The target is a DUF6915 domain-containing protein.

Target sequence: MSNSFYHAQSSARKWGGVPEDYIAIHEWIDASKAHFGDARHRALRHHTEGCWEAERVFGLTITVKKKRSGVEVRVPVREIAEQHVFEDLGYIPSLADWLRNMELKTWMGGKVKSTVSRADVLKGNSD

Starting binder sequence: MTDAEKMIAIYRGGYERVLRNARSELSREHARRMLRVLAEAAERVRAMGGSDERAIKRFMGRLNRRRLDITGEYHRARAAQ

Backbone model:
């Protein structure tokens, strides 16, 4: 089990600064654990779209001060999130990759004013 | 400073950064709530004095669950907007 501190240390090793610069980002990515007690929780944020969503939550970059030189660098939040996902999974899937084998349910087909049949819902499957 | 106190300080530093840079009131509320919980946790761990490692470990486990719950609530609130 990876924890947010381990990822924050890894971020600090890669881009400089301290784990405090990164830990809230990594906790956000792993917060899906509140919804699932197993690895399926990762389907909520461990994908390319989750990495883009991290930018919406935290901004495009964070500013990190390198400990030794004192130089400030801007670190792309998407890349911090991508490293987290890669460290957990060994690659960075898309959301579609997670969903490809999801069982199709009738409610996923949406609704209209007309009576909805099973055949009509299954027609949405072909897209 | 104990390892538990150092860990709490790291989380506090992280959410202080979030609060300074928050882009929405929902994010600010999340960070404030986290900071309150972490400040209380720091005081409780300090009061334990470091002599009962099992009690500190159990407390840190409960704190981890508490942080996950708070962030899950934020997650759901954000999705509802």
């Amino acid at each position: 089990m990876s924890n947010s501190f381990y990822h924050a240390q890894s971020s600090a090793r890669k881009w400089g600064g301290v784990p405090e610069d990164y830990i809230a980002i990594h906790e956000w990515i792993d917060a899906s654990k509140a919804h699932f007690g197993d690895a399926r929780h990762r389907a909520l944020r461990h994908h390319t779209e989750g990495c883009w969503e991290a930018e919406r939550v935290f901004g495009l970059t964070i500013t990190v001060k390198k400990k030794r030189s004192g130089v400030e660098v801007r670190v792309p939040v998407r890349e911090i999130a991508e490293q987290h996902v890669f460290e957990d999974l060994g690659y960075i899937p898309s959301l579609a990759d997670w969903l490809r084998n999801m069982e199709l349910k009738t409610w996923m087909g949406g609704k209209v004013k007309s009576t909805v049949s099973r055949a009509d819902v299954l027609k949405g499957n072909s897209d | 400073m104990t390892d538990a106190e150092k860990m709490i300080a790291i989380y506090r530093g992280g959410y202080e950064r979030v609060l300074r840079n928050a882009r929405s009131e929902l994010s600010r509320e999340h960070a404030r709530r986290m900071l309150r919980v972490l400040a209380e946790a720091a005081e409780r761990v300090r009061a334990m004095g470091g002599s009962d490692e099992r009690a500190i470990k159990r407390f840190m486990g409960r704190l981890n669950r508490r942080r996950l719950d708070i962030t899950g609530e934020y997650h759901r609130a954000r999705a509802a907007q």

Every structure and every effect on binding described here comes from computation, not from experiment.

The binder's A9, in its first helix, only grazes the target's E20. Is A9→Y likely to make the binder stickier toward the target?

No, it is predicted to be far less sticky. The variant has no reliable placement on the target, so contacts cannot explain the loss, though the large ring may not fit at this edge.

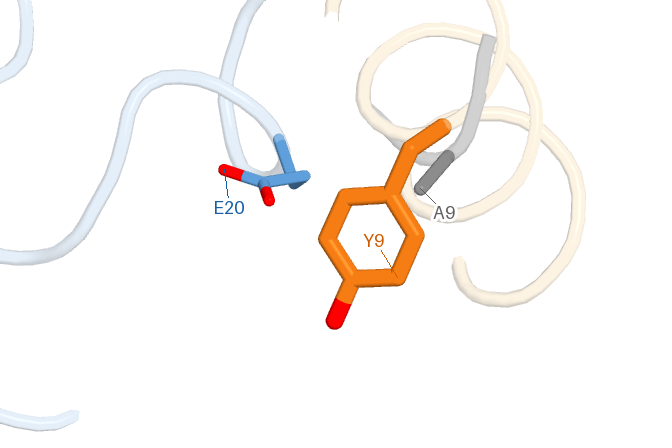
A9→Y beside the target's E20, with the old side chain gray, the new one orange and the target blue. Throughout, dashed lines are the polar contacts of just the one model drawn; a bond that most other predictions lack is treated as absent in the text.

In the binder's third helix, R67 forms a salt bridge with the target's E27. True or false: R67→N would cost the binder some of its binding?

True, the predicted loss is large, and the binding mode becomes uncertain. Asparagine is shorter and uncharged, so it probably cannot replace the bridge.

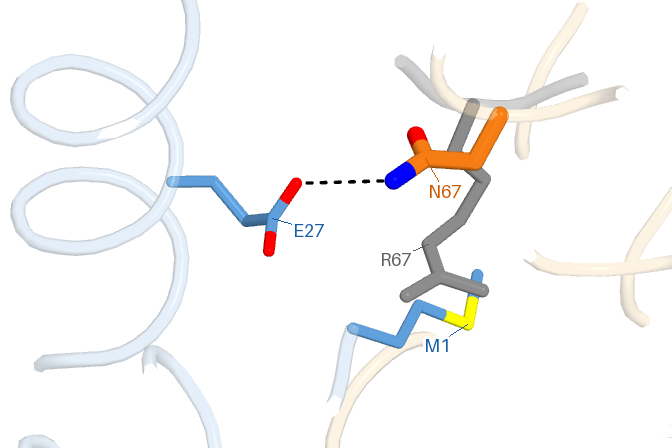
R67→N, with the target's M1 and E27.

The binder's I10, in the first helix, rests against the target's F5, P19 and E20. If the I10→Y variant were made, would it lose grip?

Yes, its modelled grip loosens greatly, and no convincing complex emerges. Tyrosine is probably too bulky for the space isoleucine fills.

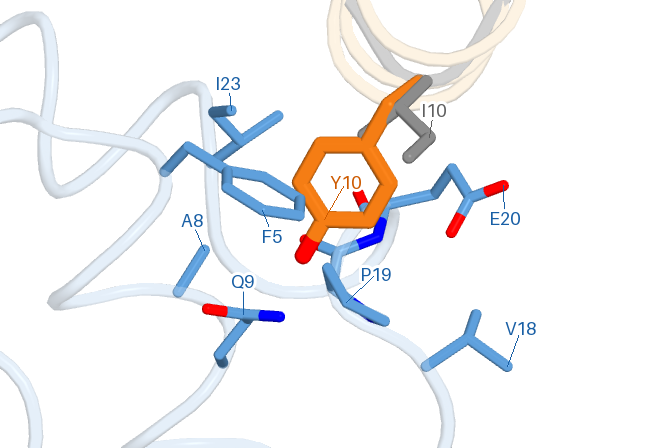
I10→Y laid onto the earlier design's pose, among target residues including F5, P19, E20 and I23.

If I10→V were adopted at that same spot, would it be worth keeping for binding purposes?

Not especially; predicted binding barely changes, and the starting design remains the current lead. Valine still meets the target's F5, P19 and E20 and also touches I23, suggesting that a slightly smaller branched hydrophobic residue does the same job.

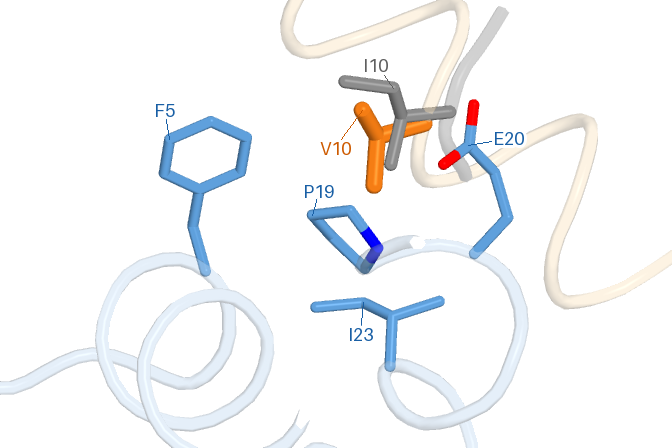
I10→V, with the target's F5, P19, E20 and I23.

The binder's G72, in the third helix, brushes the target's A34. Is G72→A likely to make the binder stickier?

Yes, it is predicted to be stickier, and this variant becomes the current lead. Alanine lightly touches the target's A34 and H35. Elsewhere, the binder's Y74 settles against the target's V57, while the binder's Y15 stops packing against the target's E27. With so little direct contact, the gain may partly reflect alanine steadying a helix better than glycine.

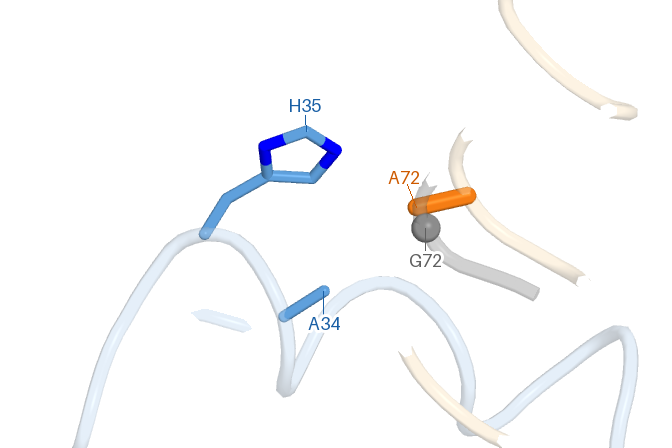
G72→A, with the target's A34 and H35.

Further along that helix, the binder's H75 lies against the target's A31 and R45, hydrogen bonding to R45 and to the target's backbone at W28. True or false: H75→L would cost some binding?

True, much of the computed binding is lost. Leucine contacts the target's W28 and R45 without the hydrogen bonds, and the binder's Y74 leaves the target's V57. Nonpolar contact seems a poor substitute for polar bonds here.

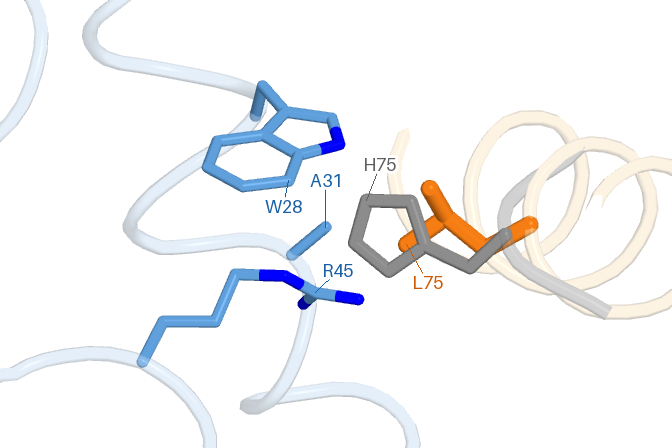
H75→L, with the target's W28, A31 and R45.

If R67→H replaced the binder's arginine that pairs with the target's E27, would the binder lose grip?

Yes, its grip is expected to loosen sharply, with no dependable bound arrangement. Histidine is shorter and mostly uncharged at neutral pH, so it is probably a weak partner for the glutamate.

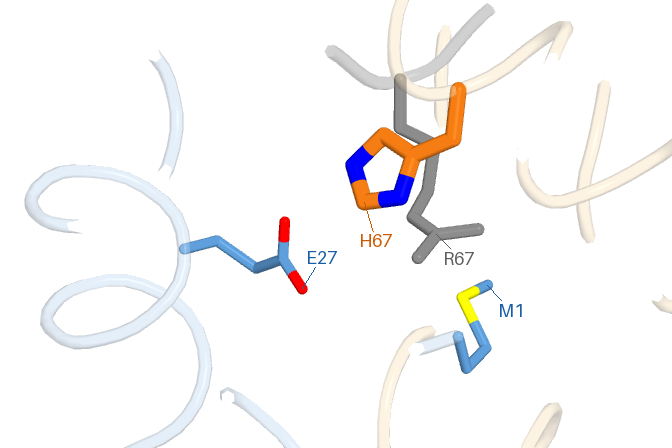
R67→H, with the target's M1 and E27.

The binder's M7, in the first helix, leans on the target's F5. If M7→F were adopted, would it be worth keeping?

No, predicted binding declines steeply, and where the binder sits becomes unclear. A rigid ring may be unable to fit against the target's F5 as flexible methionine does.

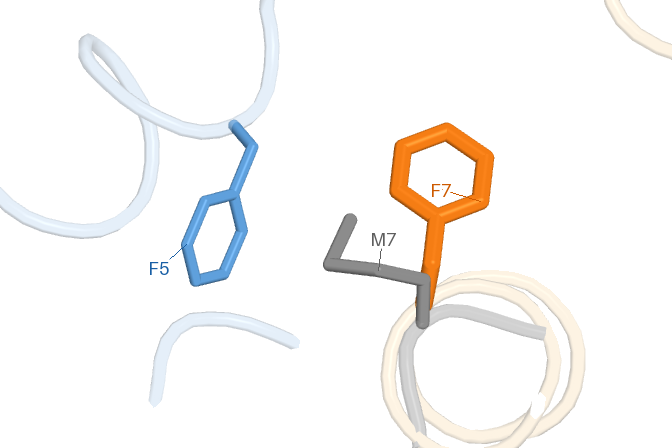
M7→F laid onto the earlier design's pose, beside the target's F5.

The binder's Y11, also in the first helix, lies across the target's I23 and E27. Is Y11→H likely to make the binder stickier?

No, it is computed to be much less sticky, with no trustworthy structure for the complex. The smaller, more polar ring may cover this patch poorly.

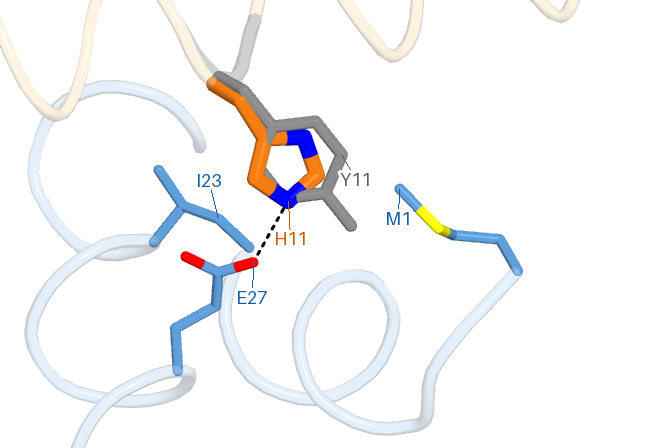
Y11→H, with the target's M1, I23 and E27.

True or false: Y11→Q, replacing the same ring over the target's I23 and E27, would cost some binding?

True, the expected loss is large, and the placement is again uncertain. Glutamine and histidine can both hydrogen bond, so these two steps suggest that tyrosine's broad aromatic face or its reach is what matters.

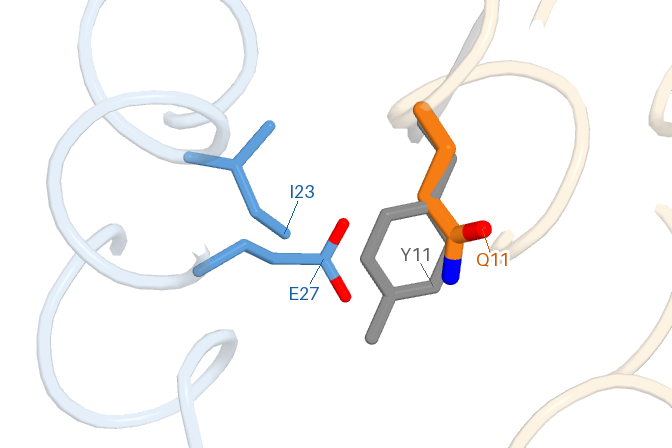
Y11→Q laid onto the earlier design's pose, with the target's I23 and E27.

The binder's R23 sits in a loop and has no lasting contact with the target. If the R23→E variant were made, would it lose grip?

Yes, its predicted grip loosens greatly. Glutamate makes no lasting contact either, so contacts do not explain the result. Reversing the charge might disturb the binder's fold or weaken its attraction to an acidic target surface.

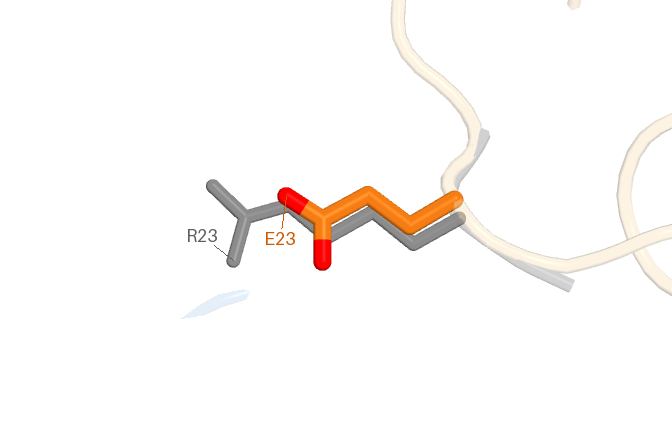
R23→E, with no target residue near enough to draw.

If R67→E were adopted at the binder's salt bridge to the target's E27, would it be worth keeping?

No, modelled binding falls far, and no clear binding mode remains. The two glutamates would presumably repel each other. Together with asparagine and histidine, this points to a need for a long, positive side chain.

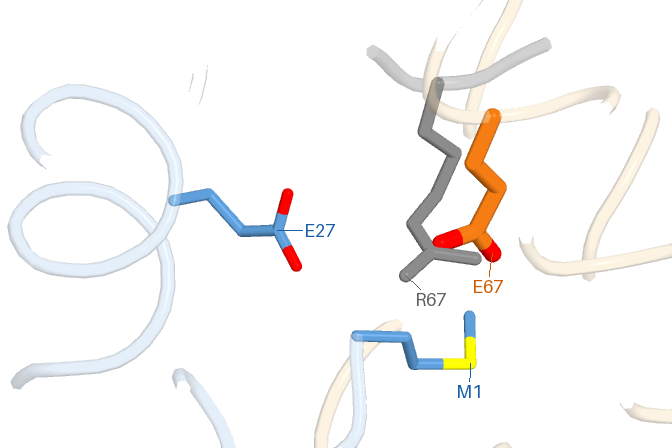
R67→E, with the target's M1 and E27.

The binder's H75 touches the target's A31 and hydrogen bonds to its R45 and W28 backbone. Is H75→D likely to make the binder stickier?

Yes, it is predicted to be stickier, and the mutation joins G72→A in the current lead. Aspartate hydrogen bonds to the target's W28 and forms a salt bridge with its R45. That pairing plausibly outweighs the changes at the binder's R78, which loses contact with the target's V57 and now lies near the like-charged R45.

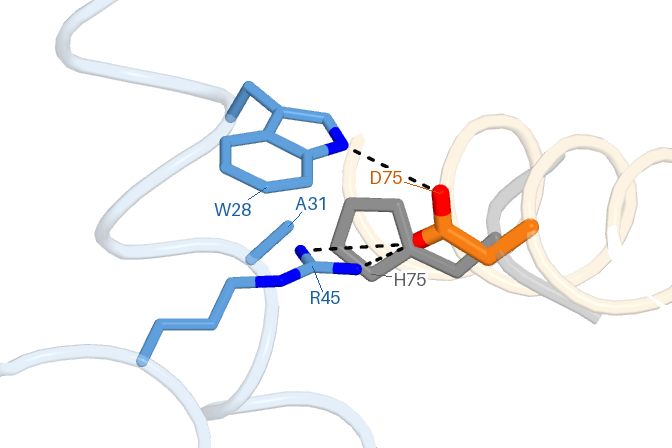
H75→D, with the target's W28, A31 and R45.

The binder's G13, in the first helix, just skims the target's E20. True or false: G13→R would cost some binding?

True, computed binding drops heavily. The new arginine lies against the target's E20, while the binder's R17 loses its packing there and hydrogen bonds to the target's backbone at T63. The newcomer may be displacing a well-placed neighbour.

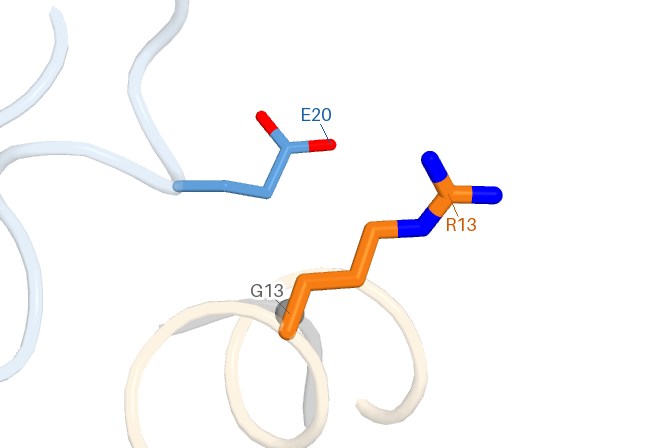
G13→R, beside the target's E20.

In the current lead, the binder's I10 nestles among the target's F5, E20 and I23. If the I10→S variant were made, would it lose grip?

Yes, its expected grip is far looser. Serine still touches the target's F5 and E20 but misses I23, and the binder's M7 gains contact with the target's M1. Unlike valine, serine probably offers too little hydrophobic surface.

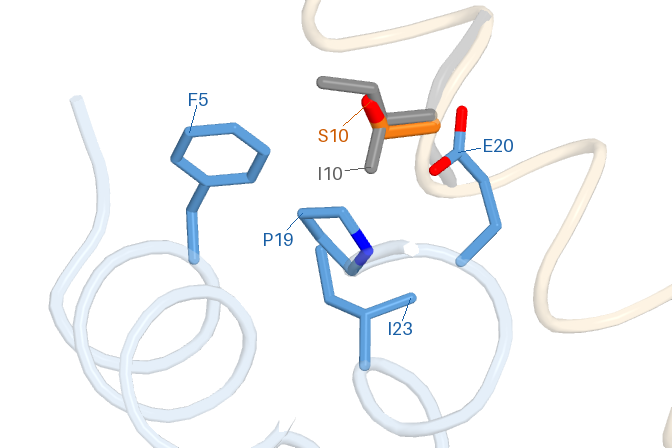
I10→S, with the target's F5, P19, E20 and I23.

If I10→Y were adopted in the current lead, at that same contact with the target's F5, E20 and I23, would it be worth keeping?

No, predicted binding declines severely, as it does in the starting design, and the binder has no reliable placement. The mutations in the third helix apparently do nothing to make room for the ring.

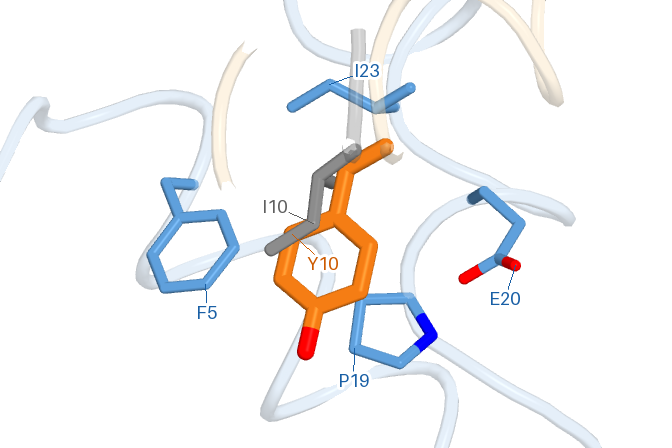
I10→Y, with the target's F5, P19, E20 and I23.

The binder's D75 pairs with the target's R45 and hydrogen bonds to its W28. Is D75→W likely to make the binder stickier?

No, it is modelled as far less sticky. Tryptophan spreads over the target's W28, A31, S32, L44 and R45 and hydrogen bonds to the W28 backbone. The binder's R78 also moves away from the target's R45 and back onto V57. Yet tryptophan, like leucine, makes no polar bond to R45, which seems to matter more than extra contact.

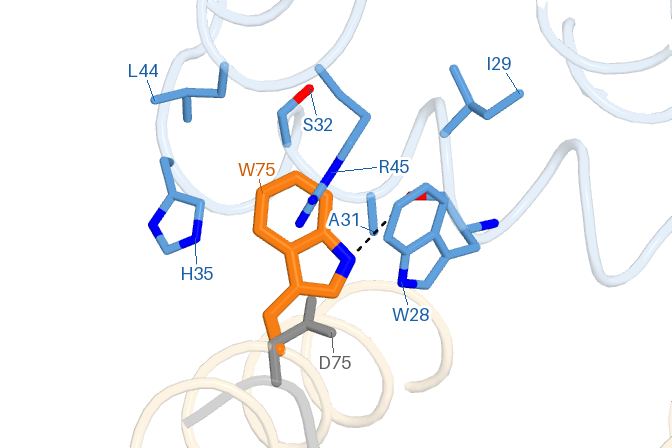
D75→W, among target residues including W28, A31, S32, L44 and R45.

The binder's T71, in the third helix, sits against the target's A31. True or false: T71→F would cost some binding?

False; it gains predicted binding and is carried into the current lead. Phenylalanine covers the target's E27 as well as A31. The binder's L68 shifts from the target's A31 to A34, and the binder's D75 gains a hydrogen bond to the target's H35. The binder's R67 loses its packing against E27 but keeps the salt bridge. The ring probably buries surface that threonine cannot reach.

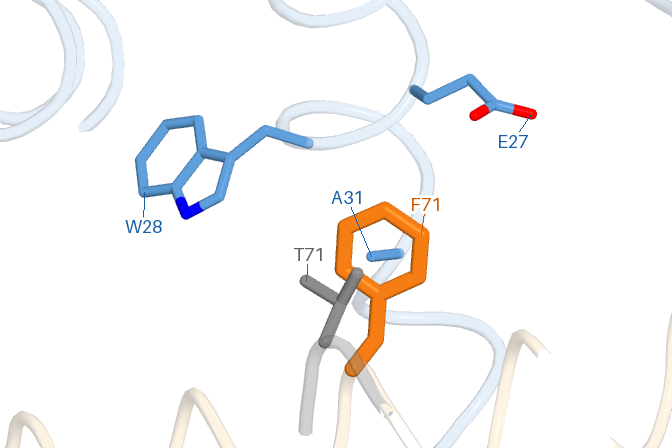
T71→F, with the target's E27, W28 and A31.

The best design overall carries T71→F + G72→A + H75→D and is predicted to bind far better than the start, with a confidently modelled interface.

Final binder sequence: MTDAEKMIAIYRGGYERVLRNARSELSREHARRMLRVLAEAAERVRAMGGSDERAIKRFMGRLNRRRLDIFAEYDRARAAQ

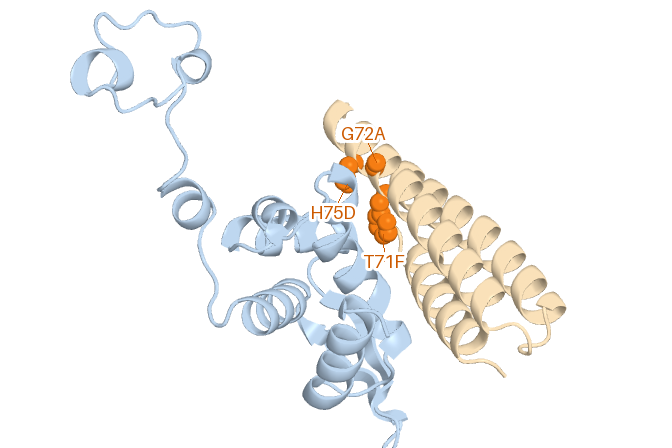
The whole final complex, with the target pale blue, the binder pale orange and the side chains changed from the start as orange spheres.

The predictions favor a binder that meets this target with its first and third helices. In the first, they favor flexible M7 against the target's F5, isoleucine or valine at position 10, and tyrosine at 11 over the target's I23 and E27. The binder's Y15 and R17 bond to the target's E27 and D21 respectively, though no step tests them directly.

In the third helix, they favor arginine at 67 for the target's E27, a hydrophobic ring at 71 over its A31, alanine over glycine at 72, and a polar partner for its R45 at 75, preferably aspartate. They argue against bulky replacements at binder positions 7, 9, 10 and 13, smaller polar residues at 10 and 11, hydrophobic residues at 75, losing the positive charge at 67, and reversing the charge at 23.